The target is a DUF4189 domain-containing protein from Comamonadaceae.

Target sequence: MLFQRFAKPALAIVSSLLLLSACGGGSDVIDTRGSIAVSDTTGKAAIVWGAINQNIANDEARANCGGGDCTVILQFGQCGALSADATLRIYAAAEGDSPTSAQLAADNSCAAKGGQACVAPPDLHARCN

Starting binder sequence: GKRRVERLRIRILSDGRFTVEVWFADGEEAVNPDLTRERLEEGLRSVPEQQPSPVEVEVVVDN

Modelled complex:
Amino acid sequence: MLFQRFAKPALAIVSSLLLLSACGGGSDVIDTRGSIAVSDTTGKAAIVWGAINQNIANDEARANCGGGDCTVILQFGQCGALSADATLRIYAAAEGDSPTSAQLAADNSCAAKGGQACVAPPDLHARCN
Amino acid sequence: GKRRVERLRIRILSDGRFTVEVWFADGEEAVNPDLTRERLEEGLRSVPEQQPSPVEVEVVVDN
């Protein structure tokens, strides 16, 4: 046994994470995060919630959105909603302290951009962390 | 939103990516799929990793 090596990269990652937490004041609280991504060219969108950090939420939202041009238009800690005028291709997202207030704010933002028929896209309800 | 965590499971996928499954103290669950190593390390920095701790941590290898 000439070298002591981690048998798999995953074991090394877990060992490193265990060592890092030994230096900090541990917390059993995670501030879960959400993200909304939209493709301006296709109108596809996604809403992600419950992610363990913002970068993870953003990655998942872009991936679930499915377009090559998907971009994050909202990062949210409470509730997030999306509103769209599909004909005019206007998209707006907003945060709120409830699904209803987030959706209202998103609809108002969409209308302020010139949207005439702003609604939540099919199957993309407001979500909360 | 700040959520108290009771349990984590880190699932190691066959392609070298990770899934983190989270059980919150209020009984809800969340799944964070297909994480790169970098994202896993970023995501878990705020979570206690040593036992005994208030958070149970399990590592599993996907078949």

All structures and outcomes here come from a structural model, and are plausible predictions that no experiment has checked.

Step 1 mutates the starting binder with R39→N/P48→L/Q50→L, which is predicted to impair binding severely. In the template, helix residue R39 lies against target N55 and I56 and forms a salt bridge with target D59. Loop residue P48 rests on target G26 to D28, while Q50 has no regular partner. The model cannot place the variant reliably. Lost charge pairing and a looser loop are both possible causes.

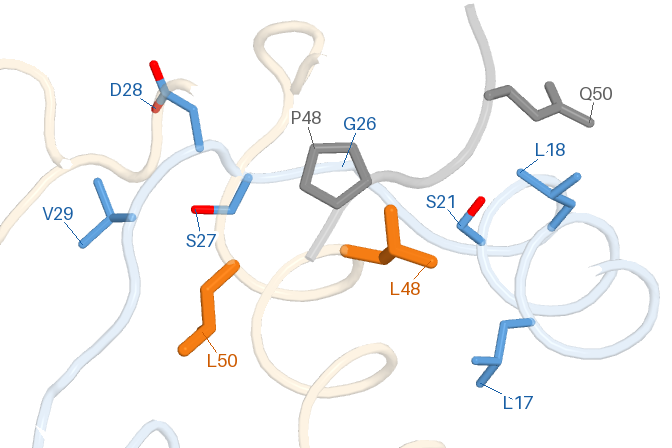
Q50→L and P48→L overlaid on the template's pose near target S21 and G26 to V29, with old side chains gray, new ones orange and target residues blue. These views use one predicted model apiece and draw its polar contacts as dashes; the discussion ignores those that don't recur across predictions.

Step 2, G43→S/P48→L, underperforms badly in silico. Binder G43 sits in the helix, just brushing target I52, N53 and I56. R39 is intact this time, yet the pose is again uncertain. Serine may crowd that patch, or the loop may need its rigid proline.

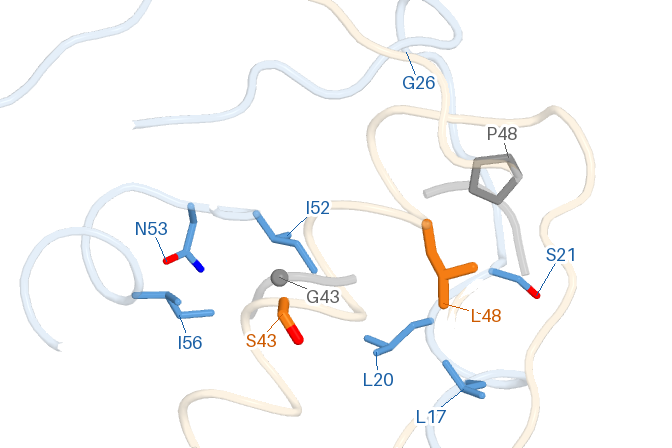
P48→L and G43→S, with target S21, G26, I52, N53 and I56.

With A30→V/V57→I in step 3, the binder is more likely to bind, by the model, and becomes the template. V30 keeps the alanine's contact with target G50, I57 has no lasting target contact, and binder R3 gains packing against target T32. Both mutations lie in strands, which β-branched side chains suit, so a firmer sheet may contribute, though neither is tested alone.

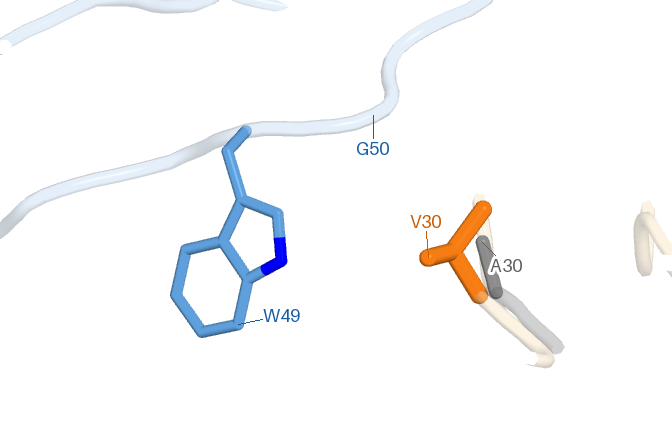
A30→V beside target W49 and G50.

Step 4 tries R3→K/I12→F/R39→N, and predicted binding is greatly impaired. K3 keeps the backbone hydrogen bond to target I30 but loses the arginine's packing on target T32 and N129. N39 still touches target I56 and makes a backbone hydrogen bond to target N53, but the salt bridge is gone. New contacts, including F12 against target I13 and binder S46 with target S27 and V29, apparently do not compensate.

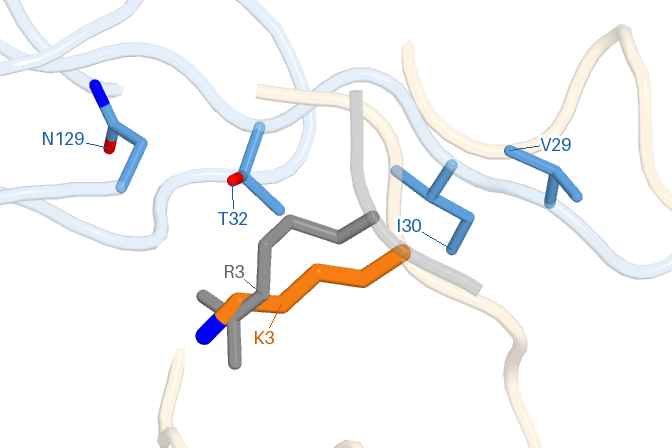
R3→K with target V29, I30, T32 and N129.

Step 5, E41→Y, performs on a par with the template in silico and is not kept. The glutamate only grazes target L20, and the tyrosine finds no consistent partner. Binder I12 picks up target I13, to no evident benefit. This helix position seems peripheral.

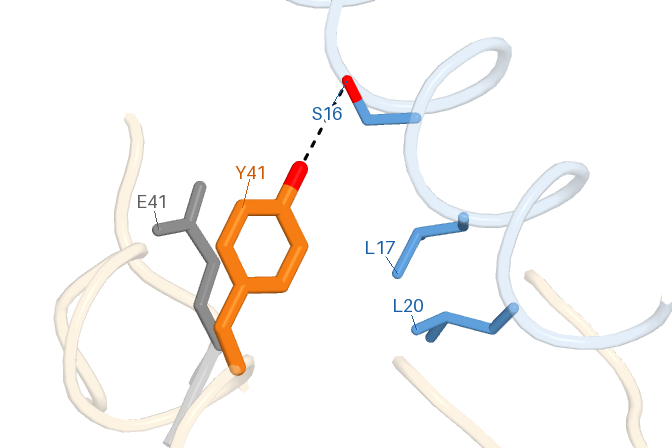
E41→Y near target S16, L17 and L20.

In step 6, the model rates N32→K/E41→Q far less likely to bind. The template's strand residue N32 nestles against target A51, I52 and I56 and hydrogen-bonds to the backbone of I52. The variant has no dependable pose. Since position 41 tolerates tyrosine, suspicion falls on the long, charged lysine in a site that suits a compact polar group.

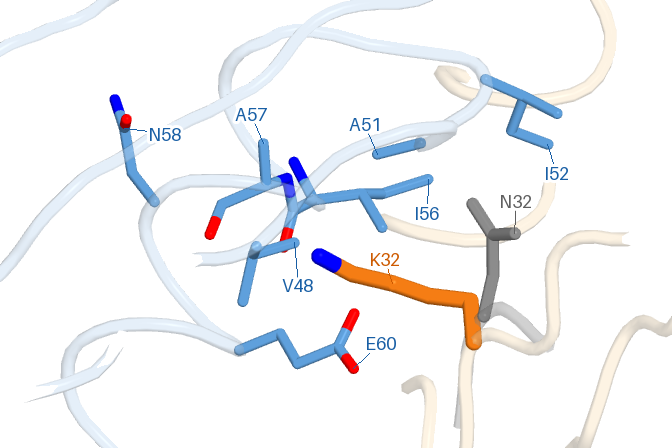
N32→K overlaid on the template's pose, among target A51, I52, I56 and E60.

Step 7 introduces E28→W/R39→Y/L40→Y and falls far short of the template in silico. The mutations remove the hydrogen bond from binder E28 to target W49 and the salt bridge from R39 to target D59. L40 has no stable target contact to lose. No convincing complex emerges, perhaps because bulky rings replace polar anchors or disturb the binder's fold.

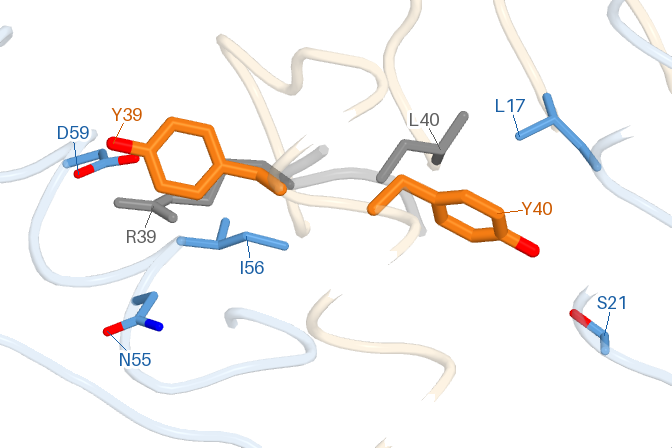
R39→Y and L40→Y overlaid on the template's pose, with target L17, N55, I56 and D59.

V22→T/F24→I/E49→R, in step 8, is predicted to impair binding. T22 stays at the fringe of the interface, as the valine does. I24 loses the phenylalanine's contact with target T32, and R49 only skims target S21 and the following loop, where the glutamate packs on S21. Binder N32 also loses its packing on target I52. These losses may outweigh new contacts with target V14 and L17.

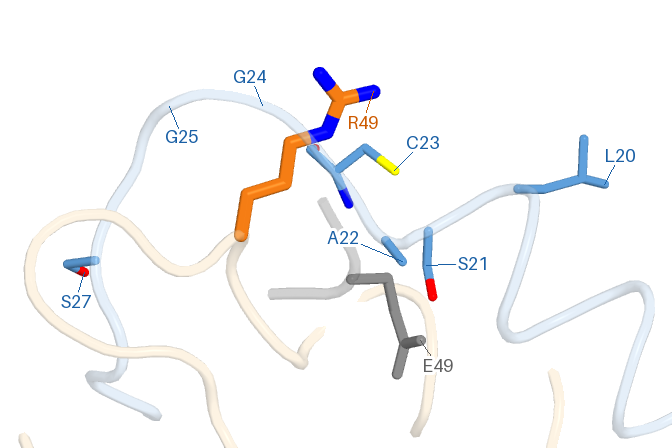
E49→R, with the old binder overlaid on the new pose, near target S21, A22, G24, G25 and S27.

Step 9, G1→T/R39→S/G43→F, leaves the binder much less likely to bind, by the model. In the template, the backbone of G1 hydrogen-bonds to target D31, T32 and G77, an arrangement that a branched side chain could obstruct. The variant also gives up the R39 salt bridge and puts a ring at the close-lying position 43. Its placement is too uncertain to separate these effects.

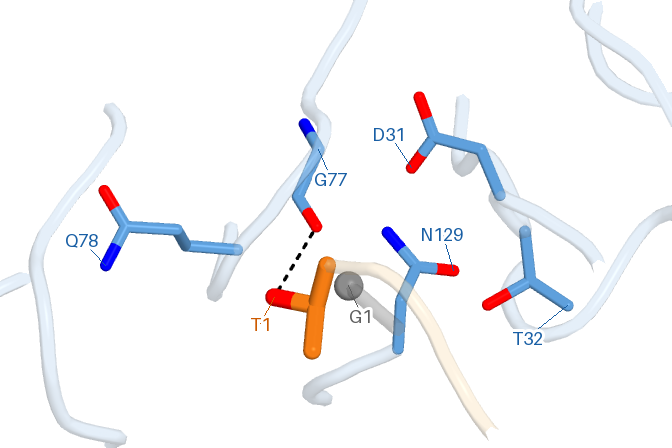
G1→T among target D31, T32, G77, Q78 and N129.

Step 10 makes E41→M/V61→I, with no appreciable change in predicted binding, so the template stands. M41 now reaches target S16, and I61 in the last strand reaches target A10. Extra packing on this part of the target's N-terminal segment seems to add little.

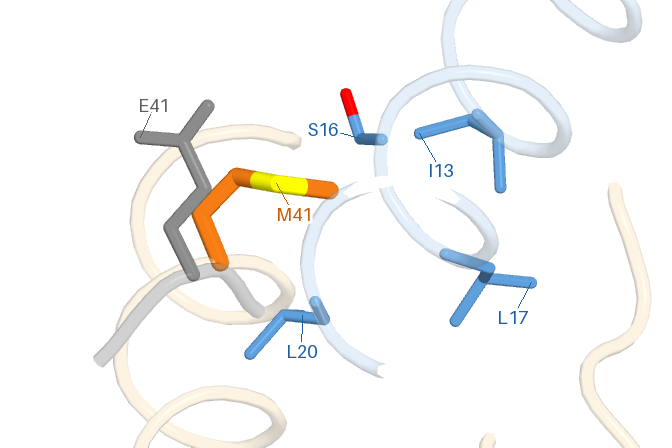
E41→M near target I13, S16, L17 and L20.

In step 11, E28→D/G43→V/P48→R underperforms by a wide margin in silico. The shorter D28 no longer reaches target W49, V43 presses against target I52 and I56, and R48 contacts target S21 where the proline lies on target S27 and D28. The binder shifts, losing backbone hydrogen bonds from its G1 to target D31 and from its V5 to target D28. New hydrophobic contacts appear to come at the expense of the N-terminal pairing.

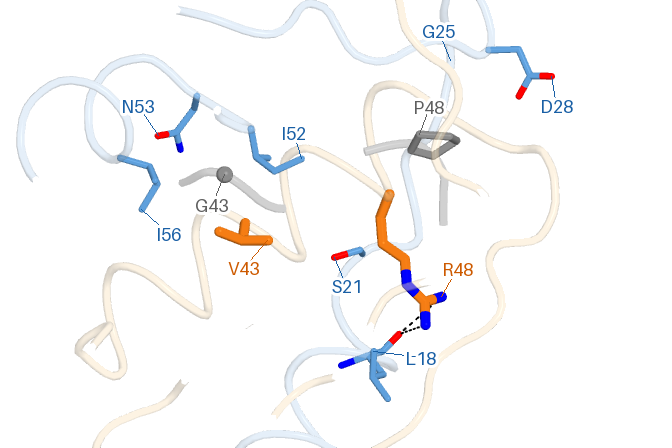
P48→R and G43→V, with target S21, D28, I52 and I56.

Step 12 is V5→F, which is predicted to improve binding and is carried forward. F5 keeps the backbone hydrogen bond to target D28 and extends its packing from target I30 to D28 and V29 as well. Binder P48 gains target V29, and Q50 replaces V55 against target D28. The broad ring probably covers this extended target loop more fully.

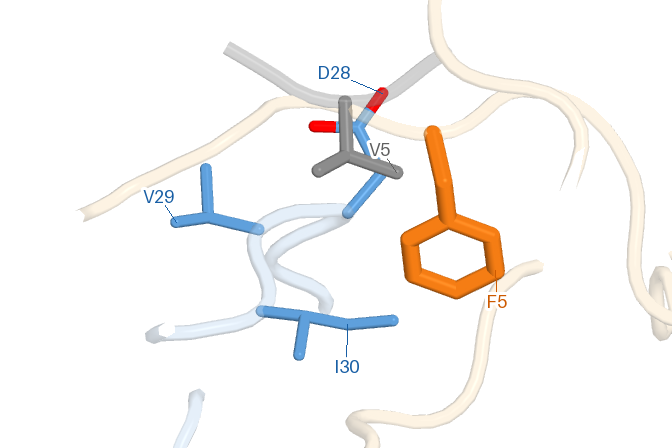
V5→F against target D28, V29 and I30.

For F24→V/E42→S/E49→D in step 13, the model predicts greatly impaired binding. In the template, F24 touches target T32, E42 hydrogen-bonds to target N55, and E49 rests on target S21. Each replacement is shorter and may fail to reach its partner, but without a trustworthy pose this remains conjecture.

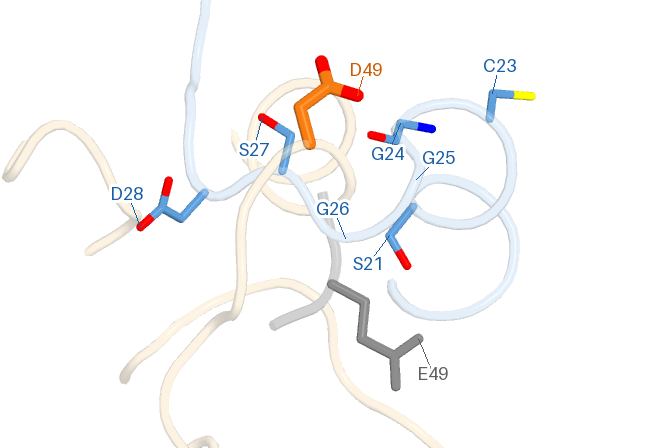
E49→D overlaid on the template's pose, near target S21 and C23 to D28.

Step 14, R3→P/R4→N, is far less likely to bind, by the model. Binder R3 pairs its backbone with target I30 and packs on target T32 and N129, while R4 forms a salt bridge with target D28. The variant finds no settled position. Proline has no amide hydrogen and constrains the chain, so it plausibly disrupts the backbone pairing, and asparagine cannot make the salt bridge.

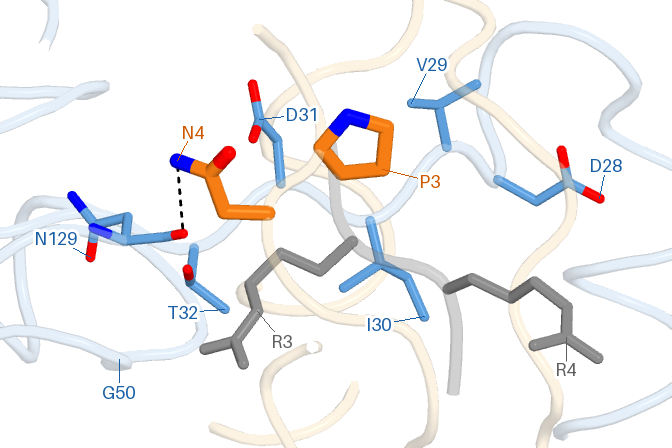
R3→P and R4→N, with target D28, I30, T32 and N129.

R11→H, in step 15, underperforms in silico. Neither side chain at this strand position has a persistent target contact. Elsewhere, binder V55 replaces Q50 against target D28. The contacts do not explain the decline.

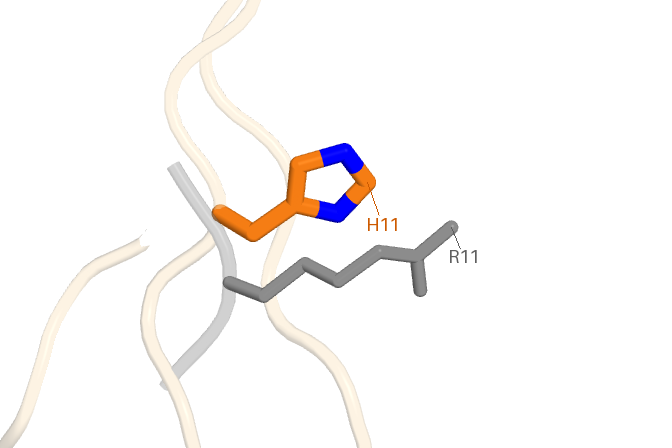
R11→H, with no target residue near enough to draw.

Step 16 combines R4→K/F5→V/N32→H, which outperforms the template in silico and replaces it. H32 trades the asparagine's contacts with target I52 and I56 for packing on target G50 and A51, and hydrogen-bonds to their backbones and to target E60. K4 loses the salt bridge, and the restored V5 packs only on target I30, without its backbone bond to target D28.

The binder's N-terminus also rearranges: G1 lets go of target T32, while K2 and R3 gain hydrogen bonds to the backbones of target N129 and C128. Histidine can both donate and accept hydrogen bonds, which may suit its site, but the gain cannot be assigned to a single mutation.

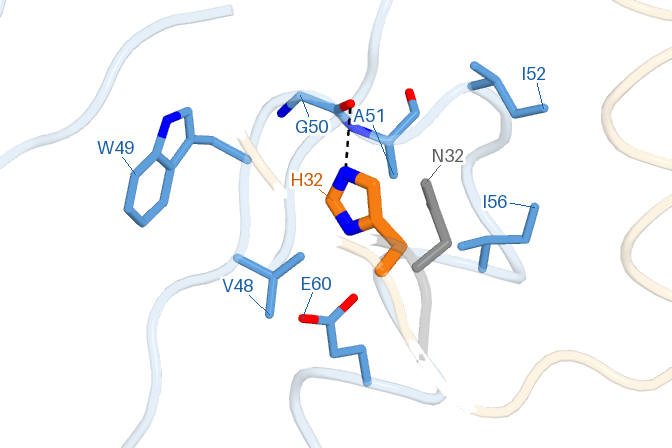
N32→H with target G50, A51, I52, I56 and E60.

In step 17, E29→V/D62→V leaves predicted binding essentially unchanged and is not adopted. Neither position engages the target regularly, before or after. Binder G1 regains a backbone bond to target T32, but the lost acidic groups seem to matter little.

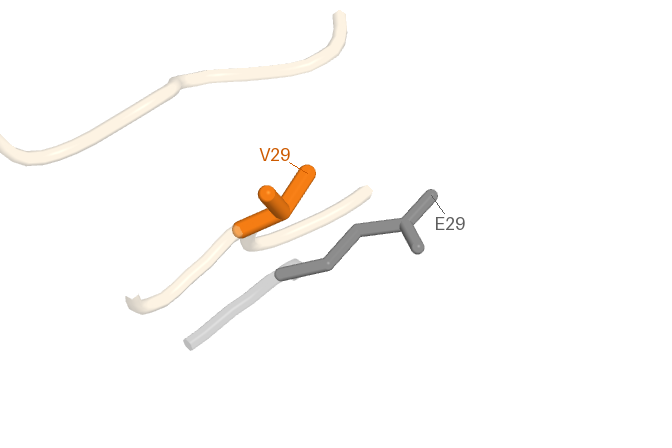
E29→V, with no target residue in drawing range.

Step 18 tests G43→L, which is predicted to impair binding. The leucine packs on target I52 and I56, which the glycine only brushes, and the binder moves. G1 exchanges target D31 for T32, and the new bonds from K2 and R3 to target N129 and C128 disappear. A side chain here probably acts as a wedge, consistent with the poor showing of the serine, phenylalanine and valine variants.

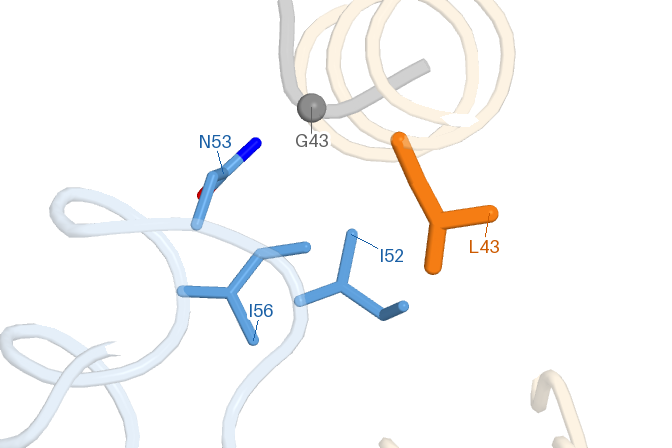
G43→L beside target I52, N53 and I56.

The best design is the template from step 16, which far outperforms the start in silico and has a confidently modelled interface. It carries R4→K/A30→V/N32→H/V57→I, with position 5 back to valine.

Final binder sequence: GKRKVERLRIRILSDGRFTVEVWFADGEEVVHPDLTRERLEEGLRSVPEQQPSPVEIEVVVDN

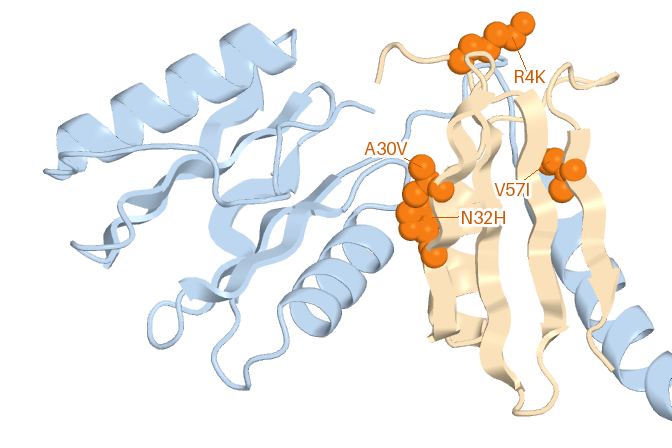
The final complex, with the target pale blue, the binder pale orange and the side chains that differ from the start as orange spheres.

The predictions favor a binder whose extended N-terminus, G1 to R3, hydrogen-bonds to target D31, G77, C128 and N129, with the arginine packing on the last two. Position 5 suits a hydrophobic side chain against target I30. Phenylalanine helps in one background, and valine serves in the best design, where binder L8, V47, P48 and V55 also gather around that isoleucine.

Along target W49 to A51, the model favors an aromatic F24, a glutamate at 28 long enough to hydrogen-bond to W49, a small hydrophobic V30, and a compact polar residue at 32, where histidine also reaches target E60. Facing the target helix at N55 to D59, it favors R39 for the salt bridge, E42 for a hydrogen bond, and glycine at 43 to allow a close approach. P48 and E49 hold the binder's loop against target S27 and S21. Most of these preferences rest on combined mutations, so their individual weights are uncertain.

The predictions argue against adding a side chain at 43, replacing R39, P48 or R11, shortening F24, E28 or E49, and putting proline at 3 or lysine at 32. The hydrophobic substitutions tried at 29, 41, 61 and 62 bring no predicted gain, and added packing appears counterproductive when it pulls the binder's N-terminus off its backbone partners.